A nanobody against a sulfocyanin-like domain: substitutions and their predicted effects

The target is the sulfocyanin-like C-terminal domain-containing protein from Actinomycetota.

Target sequence: MLRVVALDKQDFDADMYTTEAGEVSIEYVLDGFESHTLTIEGLEDQLHLEVGKASVATATIILEPGRYMLYCDIAGHRASGMEARLLVS

Starting nanobody: EVQLVESGGGLVQAGGSLRLSCAASGFTNGLQIMYWYRQAPGKEREWVAAIAILGSAKYADSVKGRFTISRDNSKNTVYLQMNSLKPEDTAVYYCNVFLYSGGIRQEDYWGQGTQVTVSS

Computed backbone of the complex, before any changes:
Amino acid sequence: MLRVVALDKQDFDADMYTTEAGEVSIEYVLDGFESHTLTIEGLEDQLHLEVGKASVATATIILEPGRYMLYCDIAGHRASGMEARLLVS
Amino acid sequence: EVQLVESGGGLVQAGGSLRLSCAASGFTNGLQIMYWYRQAPGKEREWVAAIAILGSAKYADSVKGRFTISRDNSKNTVYLQMNSLKPEDTAVYYCNVFLYSGGIRQEDYWGQGTQVTVSS
């Protein structure tokens, strides 16, 4: 289980996350009041979660070992710091 | 079924404090964003405060610095600590939640309200 918290200051609750390779369950949680998304650079058509109306969104994705970038794709949010590293081992 | 039950209202002199509670039941996946509203006689209901699932809060300008919203997710309860109360804070206070479930209509739930009366 990988848990990522979105914050209305256009940031995630950590700068780096870790998980084990294989089938990864992701829980995206909004601790705020504005809409945010979660995706992985290069894997946008495999993972795209949205919170805002609902405070929690979940999905599963198969990840091979490696380094990935998580980010929010709402215009301006990634540039404001809404991204994080994901280390899959 | 979803139920919201407010308590803690009462009569207090200006400058005093009260703590409201909202006990929630009937949610299957924990609490969502919870809201406090208030309605004075003859006026429209107005938003007072909101609290996100992990505790981030926001407030109406008229109560900022005086009121504090908090939650205890283990008890499914939301609180409103009201300090430095003024006669204009007199109202029935309601807690509120919106539930959204994909493929199901959004549902808006309200408690019965608790009366707060601030005397000068």
């Amino acid at each position: 289980m990988l848990r990522v918290v979105a914050l209305d200051k256009q940031d995630f609750d950590a700068d780096m996350y870790t998980t084990e390779a294989g089938e990864v369950s992701i829980e995206y949680v909004l601790d705020g009041f504005e809409s945010h998304t979660l995706t992985i650079e290069g894997l946008e058509d495999q993972l795209h979660l949205e919170v805002g109306k609902a405070s929690v969104a979940t999905a599963t994705i198969i990840l091979e070992p490696g380094r990935y970038m998580l980010y929010c794709d709402i215009a301006g949010h990634r540039a404001s710091g809404m991204e994080a590293r994901l280390l899959v081992s | 079924e979803v139920q919201l039950v407010e308590s803690g209202g009462g009569l207090v002199q200006a400058g005093g404090s009260l703590r409201l509670s909202c006990a929630a039941s009937g949610f299957t996946n924990g609490l969502q964003i919870m809201y406090w509203y208030r309605q004075a006689p003859g006026k429209e209901r107005e938003w007072v405060a909101a609290i996100a699932i992990l505790g981030s809060a926001k407030y109406a300008d008229s109560v900022k610095g005086r009121f504090t919203i908090s939650r205890d997710n283990s008890k499914n309860t939301v609180y409103l600590q009201m300090n430095s109360l003024k006669p204009e804070d007199t109202a029935v206070y309601y807690c509120n939640v919106f539930l959204y479930s994909g493929g199901i209509r959004q549902e808006d739930y309200w408690g019965q309200g608790t009366q707060v009366t601030v005397s000068s």

Every structure and every binding effect described here is a computational prediction, not a measurement.

1. The first round pairs K58R, in the binder's CDR2, with F98V, in its CDR3. K58 lies against the target's F33, while F98 has no steady contact with the target. If the binder takes on both substitutions, its engagement with the target is predicted to be enhanced, and the double variant becomes the current lead. R58 still covers F33 and now forms a salt bridge with the target's D8 and E34; V98 remains without a steady partner. The new charge pairing is a plausible source of the gain, though the two changes were not separated. Nearby, I53 also picks up V29.

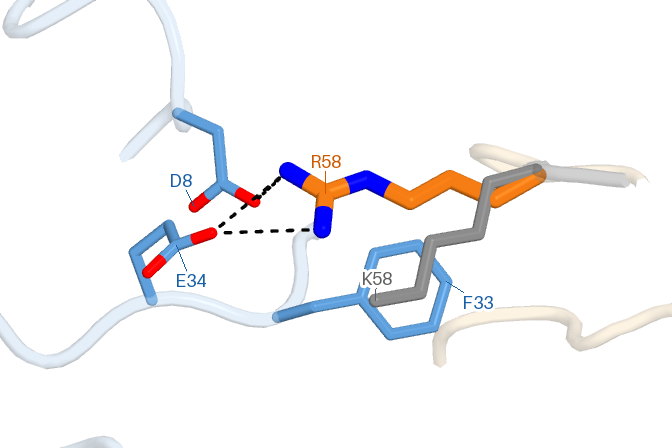
K58R in close-up, with the old side chain in gray, the new one in orange and target residues D8, F33 and E34 in blue. Only one of the repeated predictions is pictured each time, with dashes for its possible hydrogen bonds; the text counts only contacts that most of the models share.

2. This round combines I33L in CDR1 with A50L in CDR2. Both original residues rest against the target's F33. The double variant behaves, in the predictions, as a severely compromised binder, so the lead stays as it was. The model offers no reliable placement for either leucine, so there are no new contacts to read. Extra bulk at position 50 may crowd the space around F33, but the pair leaves the blame undivided.

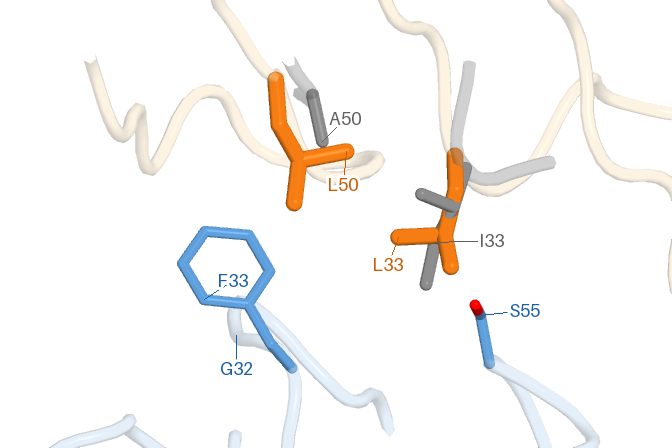
I33L and A50L in close-up, with target residues G32, F33 and S55.

3. Two CDR2 substitutions come next, A50V and L54I. A50 touches F33, while L54 reaches V5, V29 and D31 and also makes a backbone H-bond to D31. When the pair is introduced into the current lead, predicted binding declines sharply, and the lead is kept. Neither new side chain can be placed with confidence. Valine and isoleucine both branch right beside the backbone, which may fit this loop poorly; which of them matters more is unknown.

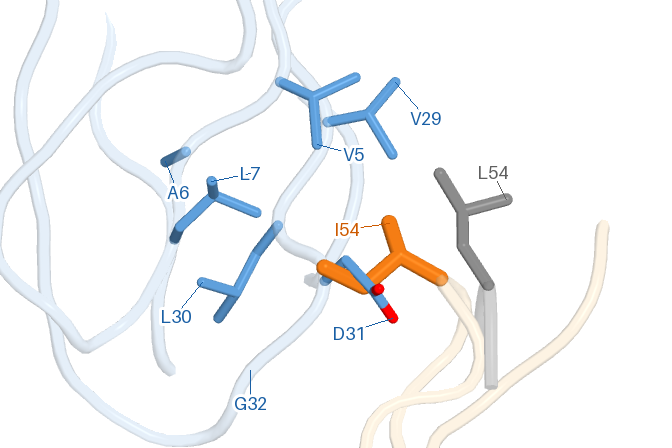
L54I laid onto the earlier design's pose, with target residues V5, A6, L7, V29, L30, D31 and G32.

4. Y100Q changes a CDR3 tyrosine that lies over the target's K53 and A54. Scored against the current lead, the variant is predicted to bind far worse, and it is set aside. The whole pose shifts. Q100 now touches A57, and its side chain H-bonds to the backbone of T58. In CDR1, Q32 and I33 gain H-bonds to S55, but in CDR2, I53 loses S55, L54 loses V5 and G55 loses its backbone H-bond to D31. Glutamine lacks tyrosine's broad aromatic ring, and its new H-bond apparently does not make up for that.

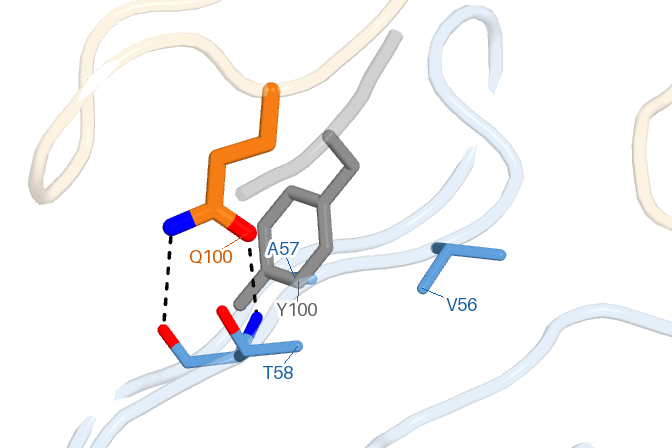
Y100Q with the old binder laid onto the new pose, showing target residues V56, A57 and T58.

5. Here Y100Q returns together with R58K. In the lead, R58 holds the salt bridge with D8 and E34 and covers F33, and Y100 contacts K53 and A54. If the binder takes on both, its engagement with the target will likely be badly impaired; the lead is unchanged. K58 keeps F33 but loses the salt bridge, and Q100 again meets A57 and the backbone of T58 in a shifted pose. Since Y100Q alone already fared far worse, this round says little about R58K by itself.

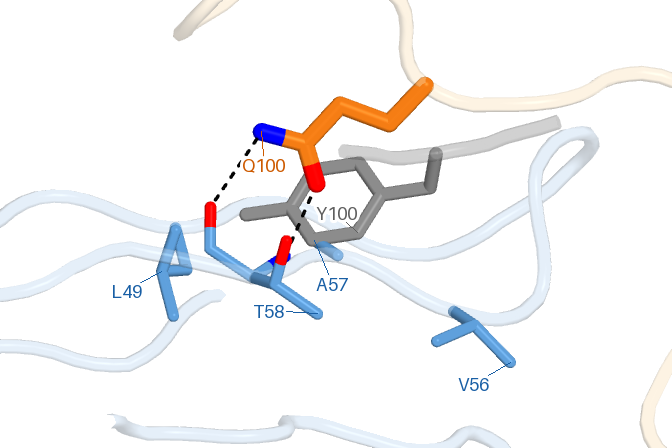
Y100Q, from the pair with R58K, with the old binder laid onto the new pose and target residues L49, V56, A57 and T58.

6. I51L and R58S both fall in CDR2. I51 only grazes F33, whereas R58 covers F33 and pairs with D8 and E34. The double variant behaves as a much weaker binder in the predictions and is not carried forward. No dependable pose emerges for either new residue. Serine is short and uncharged, so it cannot replace arginine's salt bridge with two acids, which probably contributes; the share owed to I51L stays open.

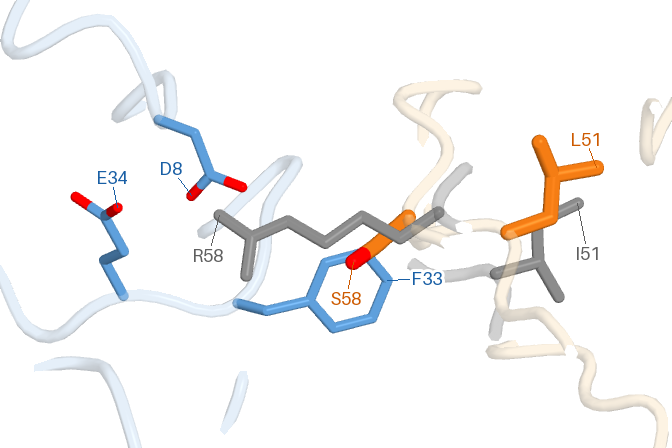
R58S and I51L in close-up, with target residues D8, F33 and E34.

7. A52T alters a CDR2 alanine nestled against D31, G32 and F33 of the target. When it is introduced into the current lead, predicted binding declines, and the lead stands. T52 keeps all three neighbours and adds an H-bond to D31, yet the backbone H-bonds to D31 from L54, G55 and S56 all disappear. The larger side chain probably pushes the loop out of position, trading three H-bonds for one.

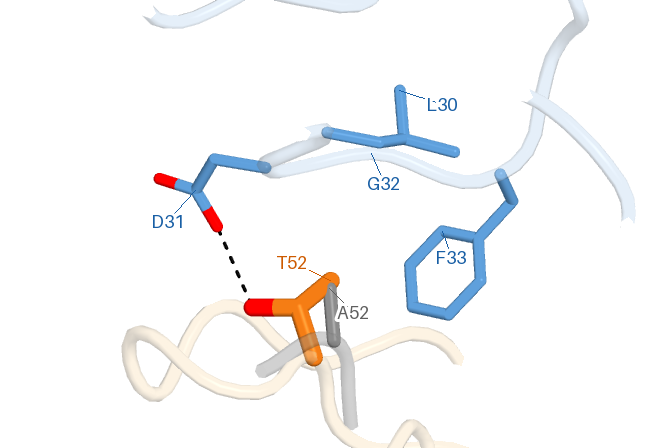
A52T in close-up, with target residues L30, D31, G32 and F33.

8. S56R, also in CDR2, replaces a serine that touches D31 and makes a backbone H-bond to it. Scored against the current lead, the variant is judged worse in predicted binding and is dropped. R56 retains both of those interactions and adds a salt bridge with D31, so the listed contacts do not explain the loss. Holding a long, flexible side chain in place may cost more than the added charge pairing returns.

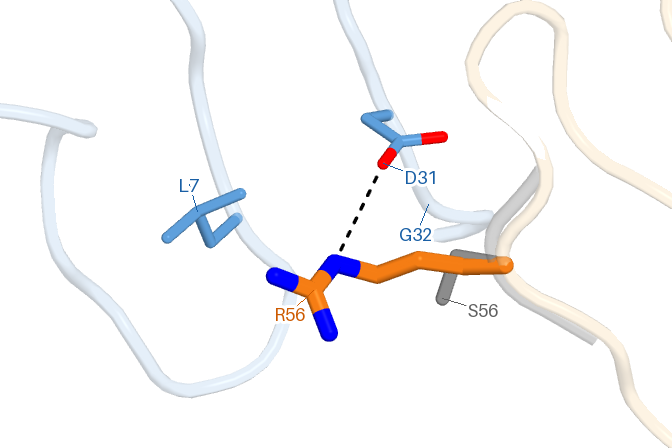
S56R in close-up, with target residues L7, D31 and G32.

9. A50P in CDR2 is combined with Y100W in CDR3. A50 sits against F33, and Y100 against K53 and A54. If the binder takes on this pair, its engagement with the target will likely be preserved: the variant ranks about level with the lead, which remains in place. P50 still meets F33, and W100 still covers K53, though it no longer reaches A54. Tryptophan keeps a large aromatic surface at position 100, which may be why so little changes.

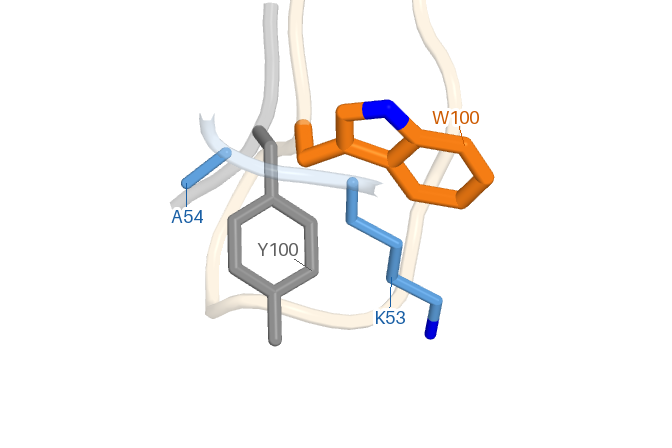
Y100W in close-up, with target residues K53 and A54.

10. A57T affects a CDR2 residue at the rim of the contact, where the alanine has only a slight brush with F33. The variant behaves as a weaker binder than the lead in the predictions, so it goes no further. T57 makes the same slight contact with F33, and nothing else at the interface is seen to change. The contacts therefore give no explanation.

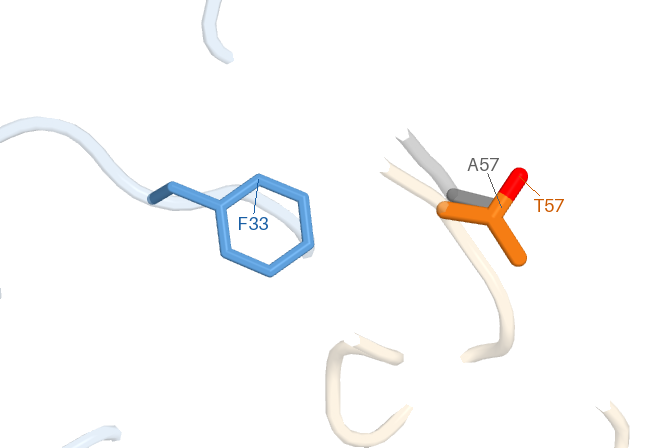
A57T in close-up, with target residue F33.

11. I51F and S56Y place two aromatic residues in CDR2. I51 has a marginal contact with F33; S56 touches D31 and H-bonds to it through its backbone. When both are introduced into the current lead, predicted binding falls steeply, and the lead is retained. The model cannot settle either aromatic ring into a trustworthy position. Both are much larger than what they replace, so crowding is a fair guess, with no way to assign it to one of them.

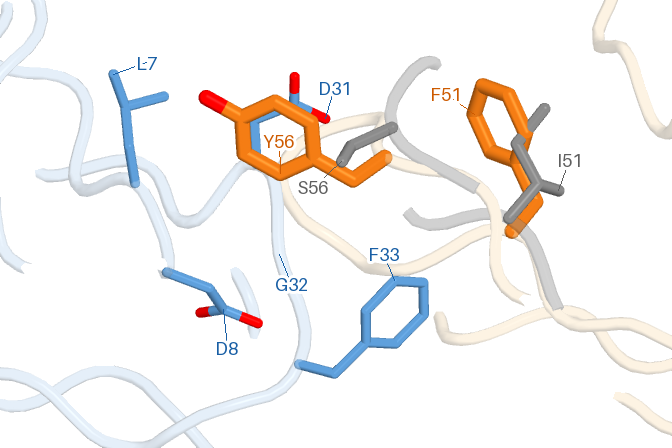
S56Y and I51F laid onto the earlier design's pose, with target residues L7, D8, D31, G32 and F33.

12. L54H returns to the CDR2 leucine that reaches V5, V29 and D31 and makes a backbone H-bond to D31. Scored against the current lead, the histidine variant is predicted to bind far worse, and the lead does not change. Its pose is too uncertain to yield contacts. A bulky, polar ring may simply be hard to accommodate here.

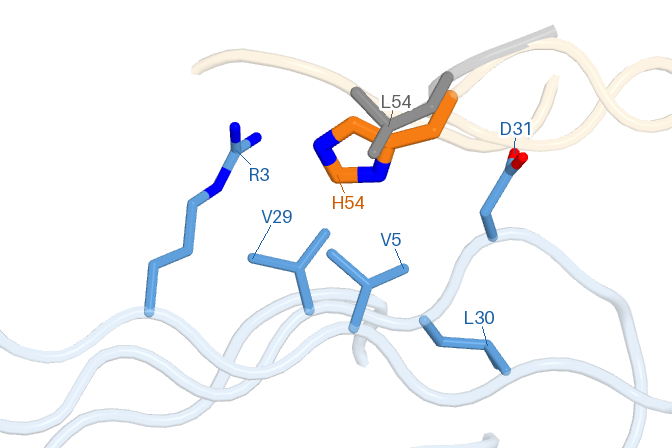
L54H laid onto the earlier design's pose, with target residues R3, V5, V29, L30 and D31.

13. L54S acts on the same leucine, with the same contacts to V5, V29 and D31 at stake. If the binder takes on L54S, its engagement with the target is predicted to be enhanced, and this variant becomes the current lead. S54 keeps the backbone H-bond to D31 and adds a second H-bond to D31 while giving up the two valines. The pose shifts too: Q32 gains an H-bond to S55 and contact with V56, and I33 reaches L30, while A52 loses D31 and I53 loses V29 and S55. A small side chain that can H-bond to an acid seems to suit this spot, though the shift may matter as much.

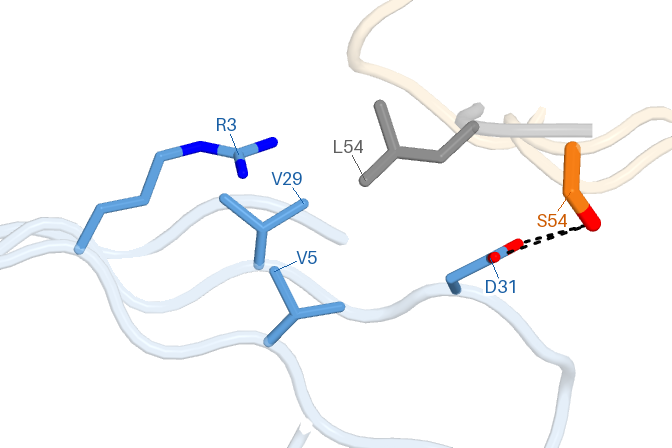
L54S in close-up, with target residues R3, V5, V29 and D31.

14. Y100K tests the CDR3 tyrosine in the new pose, where it H-bonds to the backbone of E50 and lies against A54, V56 and A57. The variant behaves as a severely weakened binder in the predictions, and the lead holds. The lysine has no reliably modelled position. Swapping an aromatic ring for a flexible, charged chain among small nonpolar residues is a likely reason.

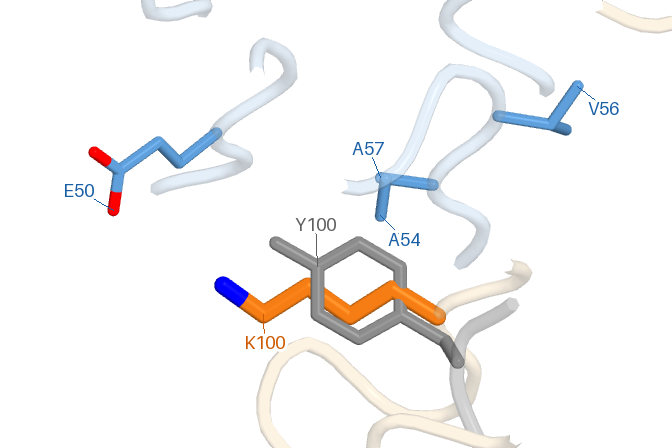
Y100K in close-up, with target residues E50, A54, V56 and A57.

15. V98Q and L99Y are neighbours in CDR3. In the current lead V98 does contact the target, at K53 and A54, while L99 skims A54. When the pair is introduced, predicted binding drops markedly, and the lead is kept. Neither residue is placed with confidence. Polar glutamine may be a poor replacement for valine's nonpolar surface, but L99Y could be equally responsible.

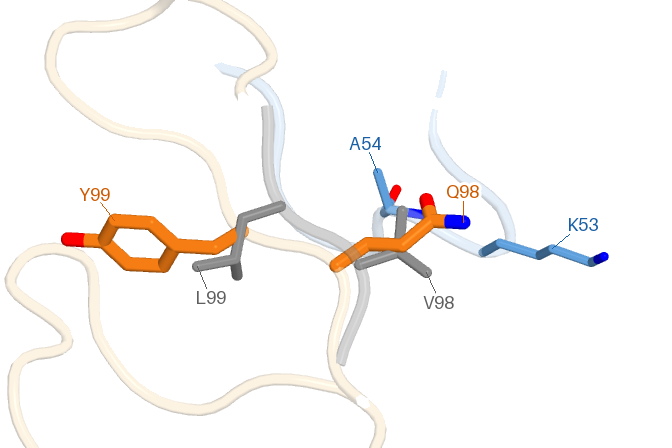
V98Q and L99Y laid onto the earlier design's pose, with target residues K53 and A54.

16. Y35L in CDR1 joins I51V in CDR2. Both originals have only light contact with the target, Y35 with G52 and K53, and I51 with F33. Scored against the current lead, the double variant is judged far worse in predicted binding and is not adopted. No firm pose is available. Contacts this light do not account for so large a loss; these residues may instead help hold the binder's own loops in shape.

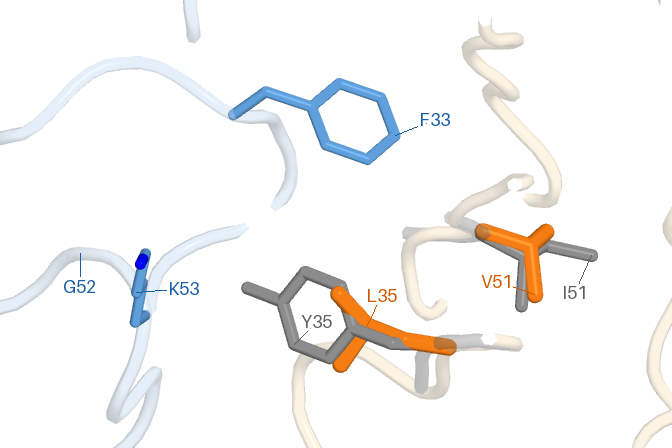
Y35L and I51V laid onto the earlier design's pose, with target residues F33, G52 and K53.

The best design overall is the lead from round 13, which carries K58R, F98V and L54S. It is predicted to bind far better than the starting nanobody, and its modelled interface is held with moderate confidence.

Final nanobody: EVQLVESGGGLVQAGGSLRLSCAASGFTNGLQIMYWYRQAPGKEREWVAAIAISGSARYADSVKGRFTISRDNSKNTVYLQMNSLKPEDTAVYYCNVVLYSGGIRQEDYWGQGTQVTVSS

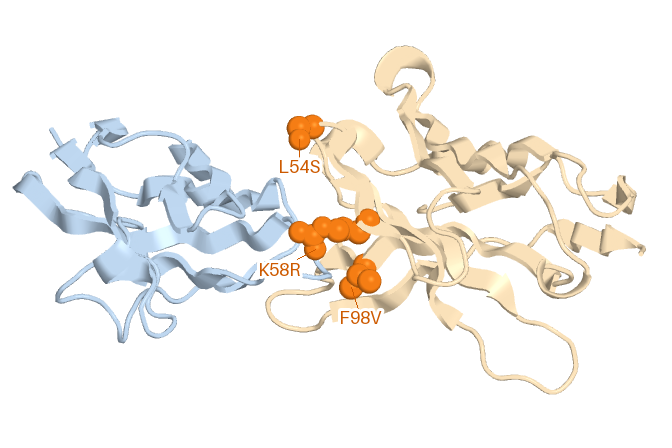
The whole final complex, with the target in pale blue, the binder in pale orange and the side chains that differ from the start as orange spheres.

What the predictions favor is a CDR2 that fits closely around the target's D31 and F33, flanked by CDR1 and CDR3. At position 54, serine is favored: it is small and can H-bond to D31, whereas histidine fared far worse, as did isoleucine alongside A50V. At position 58, arginine is the best supported choice, since it covers F33 and can pair with acidic D8, although it was never tested alone.

Position 100 calls for a large aromatic residue. Tyrosine serves well and tryptophan held level alongside A50P, while glutamine and lysine each fared far worse alone. Position 98 seems to suit a small nonpolar residue such as valine, but both tests there were paired.

Elsewhere in CDR2, restraint is favored. A52 and A57 are best left as alanine, since threonine was worse at each. S56 is best left as serine: even an arginine that gains a salt bridge with D31 was worse. At position 50, alanine is the safe choice; proline was tolerated in a pair, while leucine and valine appeared only in pairs that failed badly. Changes at I33, Y35, I51 and L99 also came only in such pairs, so keeping the original residues is prudent rather than proven. The broader caution is that one added contact is a poor trade if it disturbs the loop that holds D31.